# Reading a minibinder's interface with a bacterial dioxygenase

The starting design was a 71-residue, three-helix minibinder set against a bacterial alpha-ketoglutarate-dependent sulfate ester dioxygenase. All structures and outcomes here were computed, and none was measured.

Target: MSSKHFEIKPVAGRIGAKLIGVDLSSNLSDEVIADIRKALVFYKVIFFRNQNLDADGQLAFARRFGETTTAHPTVPSLANQPHVLDLDYSRTESRANNWHTDVTFVDRPPLGSVLRAVTIPPIGGDTVWANSVTAYQDLPVHLRDLADTLWAVHSNKYDYAEAAVELSEQQKEYRKTFTSTVYETLHPIVRVHPESGERGLFIGGFVRQIKGLSQTESNDIIRLLQSYVTRLENTVRWKWKEGDVAFWDNRATQHYAIADYGTQPRRVQRVTIAGDLPVSIDGTPSQAVKGDSSAYTPALAAVGVV

Starting binder: SDSDEDGMLSGKEQLEVFDRAIEVLEEKGVELTEKILKLIAWTVFTLAEEGLSVESAVRNTVREVLAYVAR

A model of the two together, with the target as the first chain:
Amino acid sequence: MSSKHFEIKPVAGRIGAKLIGVDLSSNLSDEVIADIRKALVFYKVIFFRNQNLDADGQLAFARRFGETTTAHPTVPSLANQPHVLDLDYSRTESRANNWHTDVTFVDRPPLGSVLRAVTIPPIGGDTVWANSVTAYQDLPVHLRDLADTLWAVHSNKYDYAEAAVELSEQQKEYRKTFTSTVYETLHPIVRVHPESGERGLFIGGFVRQIKGLSQTESNDIIRLLQSYVTRLENTVRWKWKEGDVAFWDNRATQHYAIADYGTQPRRVQRVTIAGDLPVSIDGTPSQAVKGDSSAYTPALAAVGVV
Amino acid sequence: SDSDEDGMLSGKEQLEVFDRAIEVLEEKGVELTEKILKLIAWTVFTLAEEGLSVESAVRNTVREVLAYVAR
């Protein structure tokens, strides 16, 4: 892929490209934005070095690609930026991450996210993305035919067995809100990308059980399919520097944040762009099974609601 | 599959973040309406996959809610 507006340098053979000669803080023309979107869809994750970008500029850039989500942590200096998620890992050891696609427990998972490096340790803290489309293409024909027919429940539900701790009646009441705020969504295992028409494996960290199979059968099949997603050939590893921006297609990737920097400061800020209802190869859309996710995504909640 | 070893906050850890964020927000005078409780819960779910410690997740959750309420 090429653009007349900026230079594109692939980073890995199957995923990832640097876009060179783009100032994200500038007034980008619609033609430049269209080419950035084409690059995002083609390369699945795109990177911009040496950006002098603040939270307002990051949000303005992200909004050129769709509506942003509203539920984001902010730092005090970003108090008026409710759509910027501030992820501050300072003062405690980072935890190992898992391979995941963001927020797949709702019926309209994000289109993608724009992540800006604020504080980066001198060594460690790389992020890896995996291409779910090439993973699908790698499947032997029999596994691909099987995957094409499968649907799975994605959920944010965990085992919430309460600790043996005395709770006030008010605390018990608050916890009811938390435990009742559970989402389950039925998604196809193979998602058709709404812009490219490409087929990709749509699994990750929130998938729980394949419809119509036992839990044991589901776990085995999900693990097998996941092994294709995380093949090194399908991945790109990015070594962050301050001033970096990454923009990834959540519809076509999984990612993993490497936790190898101990208690060294690391801080990133993320703006997330609302996505579409996933569609299977036969045109059947995903279906929310439990929970009303319309209040938590801009596409469902209407503008101005959480 | 949901354990400390997979890098996501466990169910128990998510409840801890939720409880502690509520304590901090009450100390700061925030009214805990159903809408605010749902915002806290949503923020905890969003942060569960991000590789944050419990302490960092509490801090990030409190900041999100305070920013929302300040609007």

The binder's first two helices lay against a target helix bearing Tyr174, Arg175 and Phe178. Its N-terminal loop and the turn after helix 2 met the target loop around Arg95, while helix 3 ran alongside target residues 86 to 92. Each trial mutated the best binder so far, the incumbent.

## Trial 1: Trp42Phe, Arg63Glu

When it came to Trp42Phe with Arg63Glu, predicted binding stayed about where it was. In helix 2, the smaller ring still touched target Phe105, Tyr183 and Tyr296, losing Val103. In helix 3, Glu63 turned a salt bridge with target Asp86 into a like-charge pairing, at surprisingly little net cost.

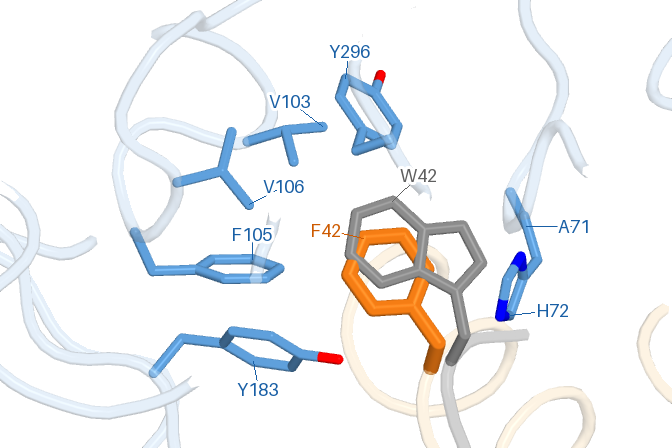
Trp42Phe near target Val103, Phe105, Tyr183 and Tyr296, with the old side chain gray, the new one orange and target residues blue. In every panel, a dashed line is a polar contact in that particular model; a bond that most other predictions lack is treated as absent in the text.

## Trial 2: Gln14Glu, Leu47Ile, Leu52Ile

Introduced into the incumbent, Gln14Glu, Leu47Ile and Leu52Ile produced a loss in predicted binding. Glu14, in helix 1, added a hydrogen bond to target Tyr160, and Ile47 reached target Leu85. But in the turn, Ile52 only grazed target Tyr89, and neighboring Gly51 lost its backbone hydrogen bond to target Arg95. A disturbed turn may have outweighed the gains.

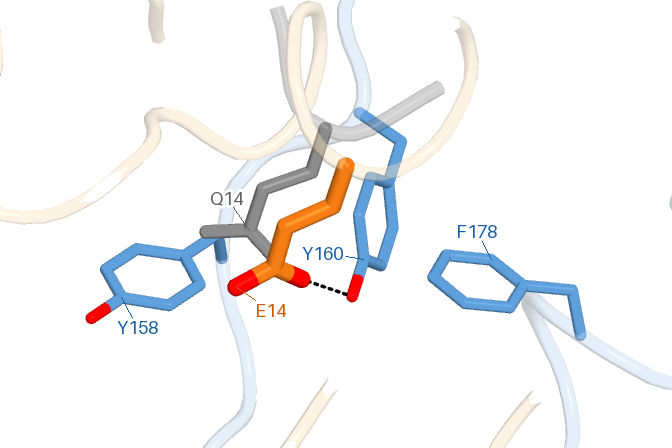
Gln14Glu beside target Tyr158, Tyr160 and Phe178.

## Trial 3: Asp19Asn, Thr46Ser

The predicted effect of Asp19Asn and Thr46Ser was detrimental. Asp19, in helix 1, had formed a salt bridge with target Arg175, while Thr46, in helix 2, had hardly touched the target. Losing the charge is a plausible cause, but the variant could not be placed reliably enough to tell.

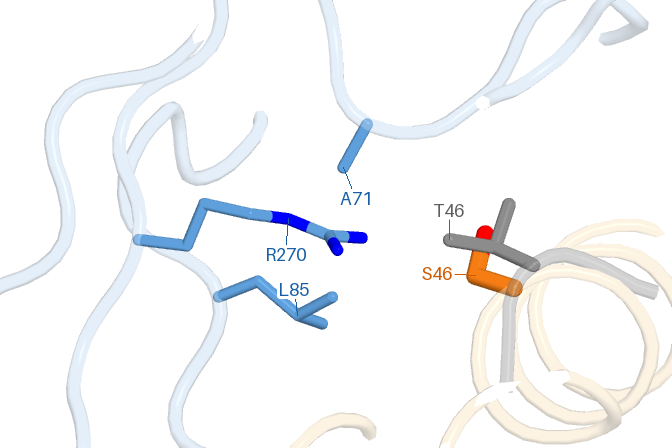
Thr46Ser near target Ala71, Leu85 and Arg270.

## Trial 4: Glu23Arg, Leu47Met

The Glu23Arg, Leu47Met variant was predicted to bind about equally well. Position 23, in helix 1, went from brushing target Gln171 to having no lasting contact. Flexible Met47 settled against target Leu87, but the added hydrophobic contact brought no net benefit.

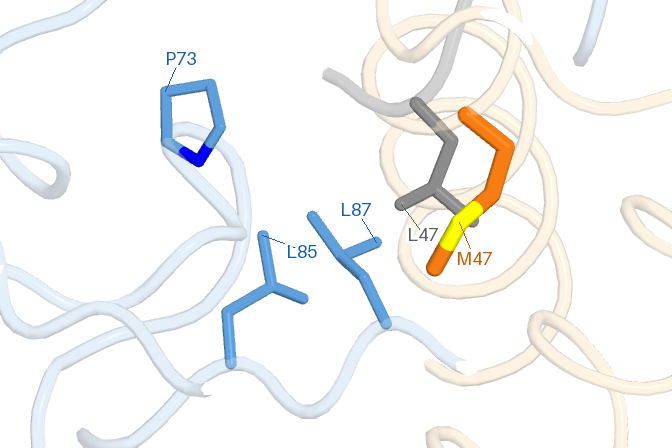
Leu47Met near target Pro73, Leu85 and Leu87.

## Trial 5: Ala41Phe, Glu50Gln

Consider Ala41Phe with Glu50Gln, which worsened modelled binding. Phe41, in helix 2, met the same target residues as alanine, Phe178 and Thr181, while binder Phe45 lost both. In the turn, Gln50 escaped the like charge of target Asp102 but surrendered a salt bridge with target Arg270. Either crowding or the missing charge could be responsible.

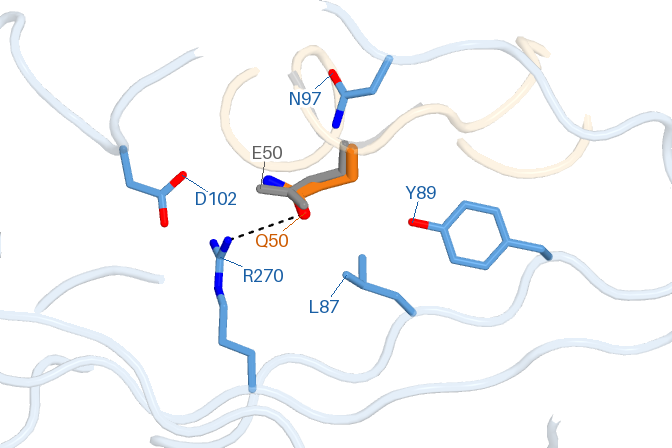
Glu50Gln among target Leu87, Tyr89, Asp102 and Arg270.

## Trial 6: Ser56Gln, Ala67Gln

With Ser56Gln and Ala67Gln engineered into helix 3, the binder became a tighter predicted partner. Ser56 had hydrogen-bonded only to target Thr92. The longer glutamine reached the backbone of target Tyr89 and Thr92, bonded to Ser94 and lay against Tyr89. Position 67 made no lasting contact before or after, so Gln56 is the likelier contributor. Both mutations were carried forward.

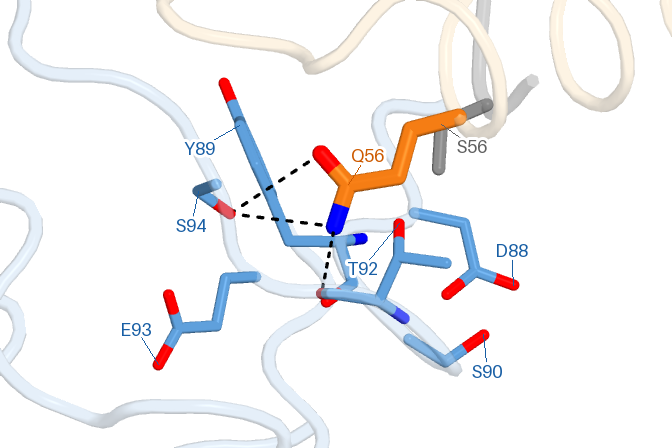
Ser56Gln beside target Tyr89, Thr92 and Ser94.

## Trial 7: Leu52Ala, Tyr68His

As for Leu52Ala with Tyr68His, predicted binding got worse. Alanine kept only a glancing contact with target Tyr89. His68, in helix 3, held on to target Leu78 but lost Val75. Both mutations removed hydrophobic surface, so either could have mattered.

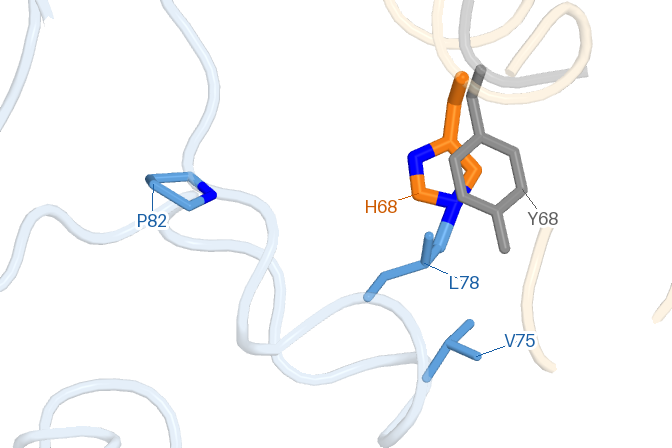
Tyr68His near target Val75, Leu78 and Pro82.

## Trial 8: Leu39Tyr, Arg63Asn

Added to the incumbent, Leu39Tyr and Arg63Asn produced no net change in computed binding. Position 39, in helix 2, traded its contacts with target His72 for Ala71. Asn63 abandoned salt bridges with target Asp86 and Asp88, but also removed a positive charge near target Arg267, which may have compensated.

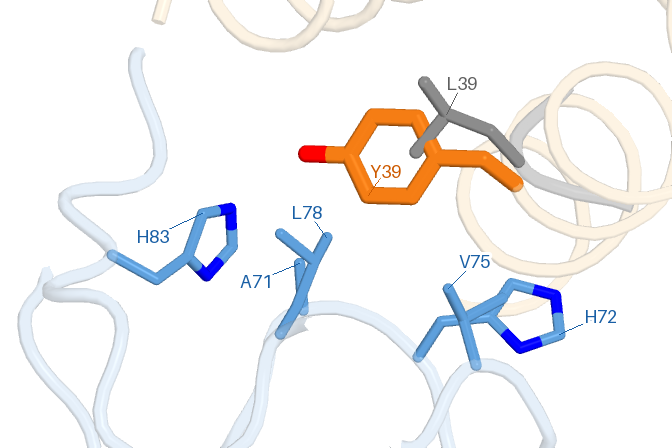
Leu39Tyr near target Ala71 and His72.

## Trial 9: Val44Ile, Arg63Tyr

The modelled effect of Val44Ile and Arg63Tyr was neutral. Ile44, in helix 2, rested on target Phe178 just as valine had. Tyr63 replaced the salt bridges with simple packing against target Asp86, another sign that arginine was dispensable here.

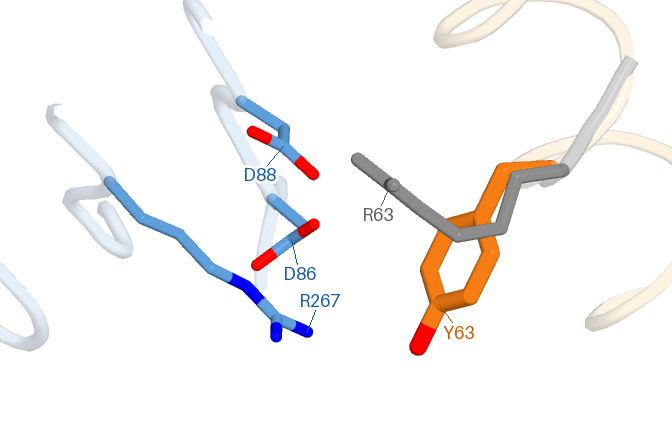
Arg63Tyr near target Asp86, Asp88 and Arg267.

## Trial 10: Glu5Arg, Leu32Asn, Lys35Glu

The Glu5Arg, Leu32Asn, Lys35Glu variant bound about as well as the incumbent, by prediction. Arg5 brought a like charge near target Arg208, and Asn32 preserved its loop's contact with target Tyr174. Glu35, in helix 2, gained packing on target Val75 and a hydrogen bond to Ser77. These effects may have been small, or may have cancelled.

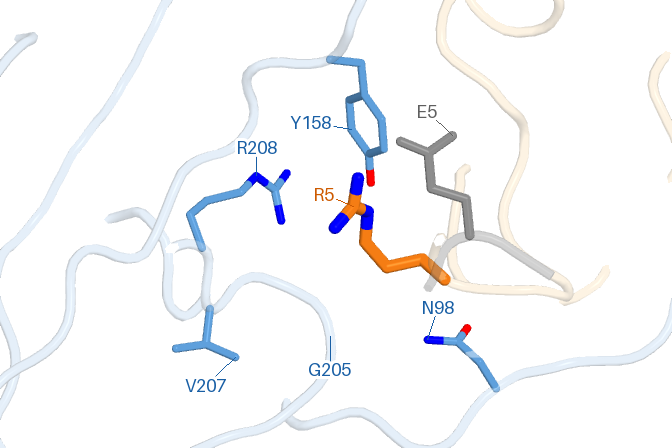
Glu5Arg near target Arg208.

## Trial 11: Glu13Lys, Gln14Val, Leu52Ala

Take Glu13Lys, Gln14Val and Leu52Ala, which sharply worsened predicted binding. Val14 still touched target Tyr158 and Phe178, and Ala52 still touched Tyr89. But reversing the charge at position 13, in helix 1, broke the salt bridge with target Arg95, and binder Leu9 and Gly51 also lost their hold on that arginine. The collapse of this cluster probably contributed.

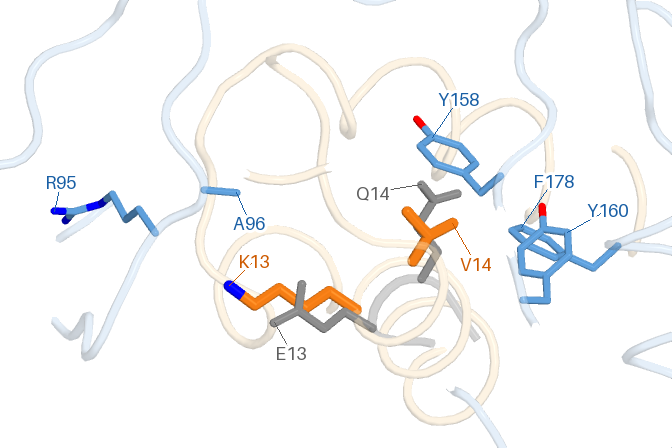
Gln14Val and Glu13Lys near target Arg95, Tyr158 and Phe178.

## Trial 12: Gln14Trp, Arg71Lys

Given Gln14Trp and Arg71Lys, the binder became a looser predicted partner. Trp14 kept target Tyr158 and Phe178 and added Asn156. At the C-terminus, Lys71 lost arginine's hydrogen bond to the backbone of target Asn80, while binder Lys38 lost its backbone bond to target His72. The larger ring apparently did not make up for these losses.

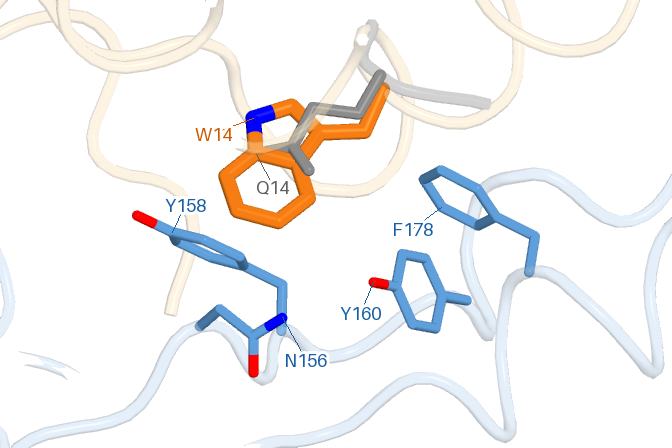
Gln14Trp beside target Asn156, Tyr158 and Phe178.

## Trial 13: Leu9Tyr, Leu47Phe, Leu52Glu

When it came to Leu9Tyr, Leu47Phe and Leu52Glu, computed binding got far worse. Tyr9 and Glu52 retained their target partners, Arg95 and Tyr89, and Phe47 leaned on target Leu87. Yet the binder shifted, losing backbone hydrogen bonds to target His72 and Asn97. Added bulk, or a charge in leucine's place, may have unseated it.

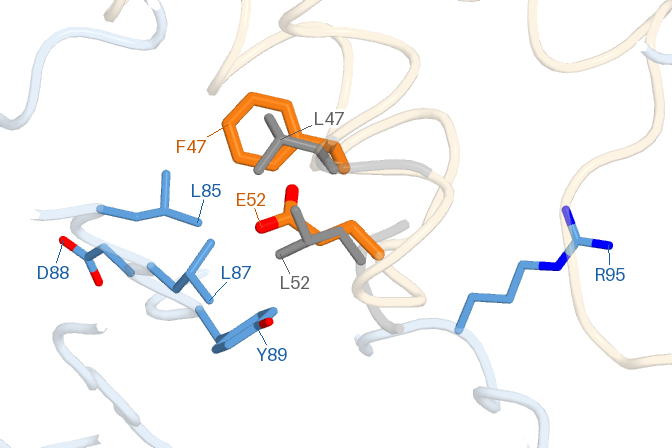
Leu52Glu and Leu47Phe near target Leu87, Tyr89 and Arg95.

## Trial 14: Thr46Leu, Glu49Phe

Introduced together, Thr46Leu and Glu49Phe produced a gain in predicted binding. Glu49, in the turn, had sat near the negative charge of target Asp102. Phenylalanine removed that pairing, kept target Asn97, His100 and Phe206, and added Asn98 and Gly205. Leu46 lost threonine's packing on target Leu85 and made only faint contacts, which points to position 49 as the likelier source. Both mutations joined the incumbent.

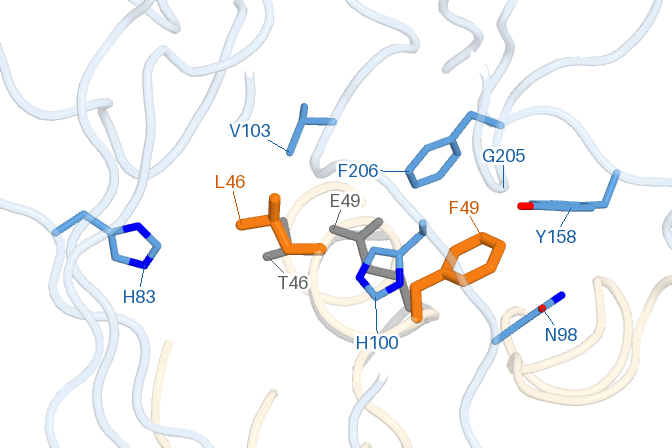
Glu49Phe and Thr46Leu near target His83, Asn98, His100, Gly205 and Phe206.

## Trial 15: Leu39Val, Phe45Ile, Phe49Gln

The computed effect of Leu39Val, Phe45Ile and Phe49Gln was favorable. Val39 remained marginal to the interface. In helix 2, Ile45 kept target Phe178 and Thr181 and added Phe105 and Asn156, perhaps because a compact, branched side chain fitted better. Gln49 gave up phenylalanine's extra contacts but stayed uncharged, suggesting that avoiding a negative charge mattered more than having a ring. All three were carried forward.

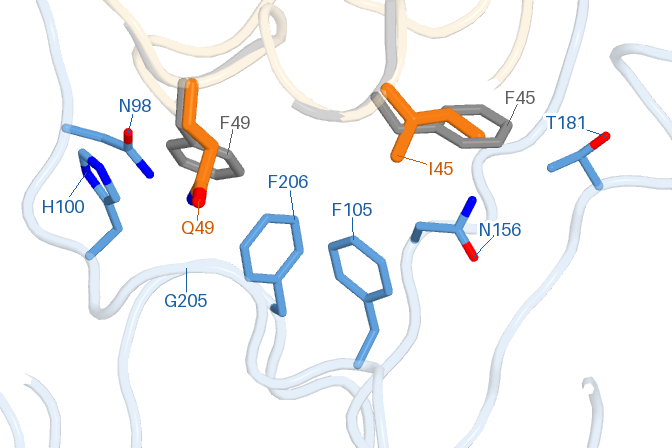
Phe49Gln and Phe45Ile near target His100, Phe105, Asn156, Thr181 and Phe206.

## Trial 16: Glu13Tyr, Leu52Ile

The Glu13Tyr, Leu52Ile variant was predicted to bind far worse. Ile52 still met target Tyr89, but Tyr13 could not replace the salt bridge with target Arg95. Binder Met8 and Leu9 lost that arginine too, and the binder moved. This echoed trial 11, although both trials also changed Leu52.

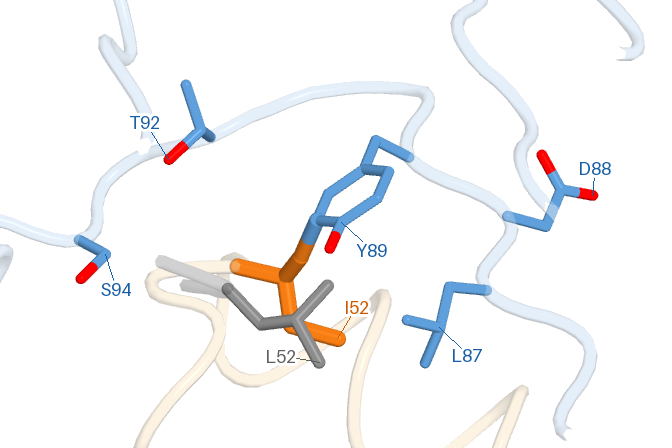
Leu52Ile near target Leu87 and Tyr89.

## Trial 17: Asn60Pro, Glu64Asp

Consider Asn60Pro with Glu64Asp, which weakened predicted binding. Proline removed a hydrogen bond to the backbone of target Asp88 and may have distorted helix 3. The shorter Asp64 touched target Pro82 instead of reaching His83, Leu85 and Asp86. Binder Arg59 also lost its bond to target Ser90, suggesting a wider loosening.

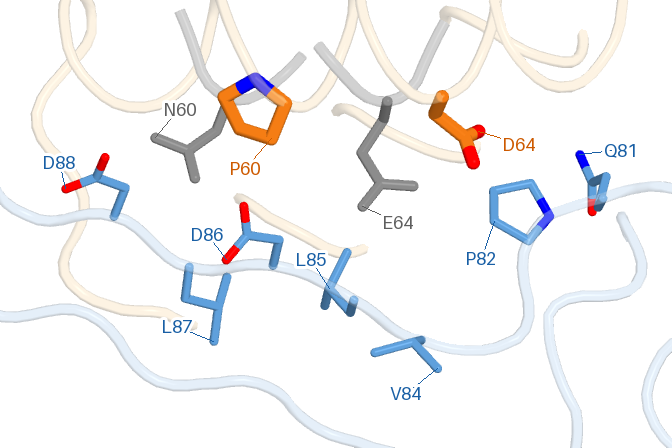
Glu64Asp and Asn60Pro near target Pro82, Leu85, Asp86 and Asp88.

## The final design

The best design came from trial 15 and carried Leu39Val, Phe45Ile, Thr46Leu, Glu49Gln, Ser56Gln and Ala67Gln. Its interface was modelled with confidence, and its predicted binding was far better than the starting design's.

Final binder: SDSDEDGMLSGKEQLEVFDRAIEVLEEKGVELTEKILKVIAWTVILLAQEGLSVEQAVRNTVREVLQYVAR

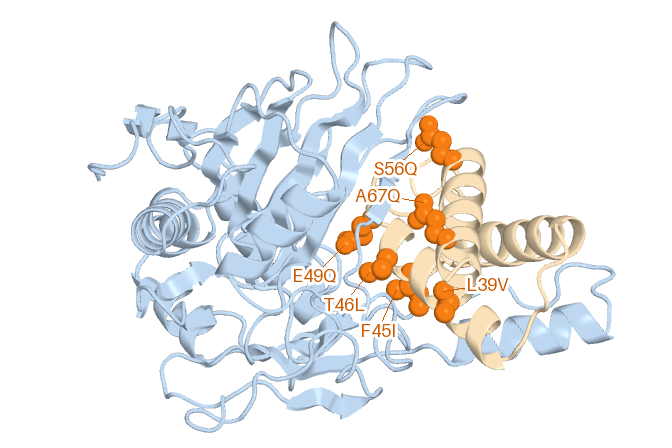
The final complex, with the target pale blue, the binder pale orange and side chains that differ from the start as orange spheres.

## What this target wants

Mutations always came in groups, so preferences at single positions are inferences. The predictions favor a hydrophobic face, including binder Leu15, Phe18, Leu37 and Ile45, against target Tyr174 and Phe178, with an aromatic at 42 beside target Phe105 and Tyr183. They favor acids at binder positions 13, 19 and 50, paired with target Arg95, Arg175 and Arg270, but an uncharged residue at 49, near target Asp102.

Along helix 3, they favor polar side chains that reach the target backbone: Gln56, Asn60 and Glu64. Position 63 was tolerant despite its salt bridges.

The predictions argue against replacing binder Glu13, Gln14 or Leu52, since every variant that did so fared worse. Extra bulk at 41 and proline in helix 3 also look best avoided.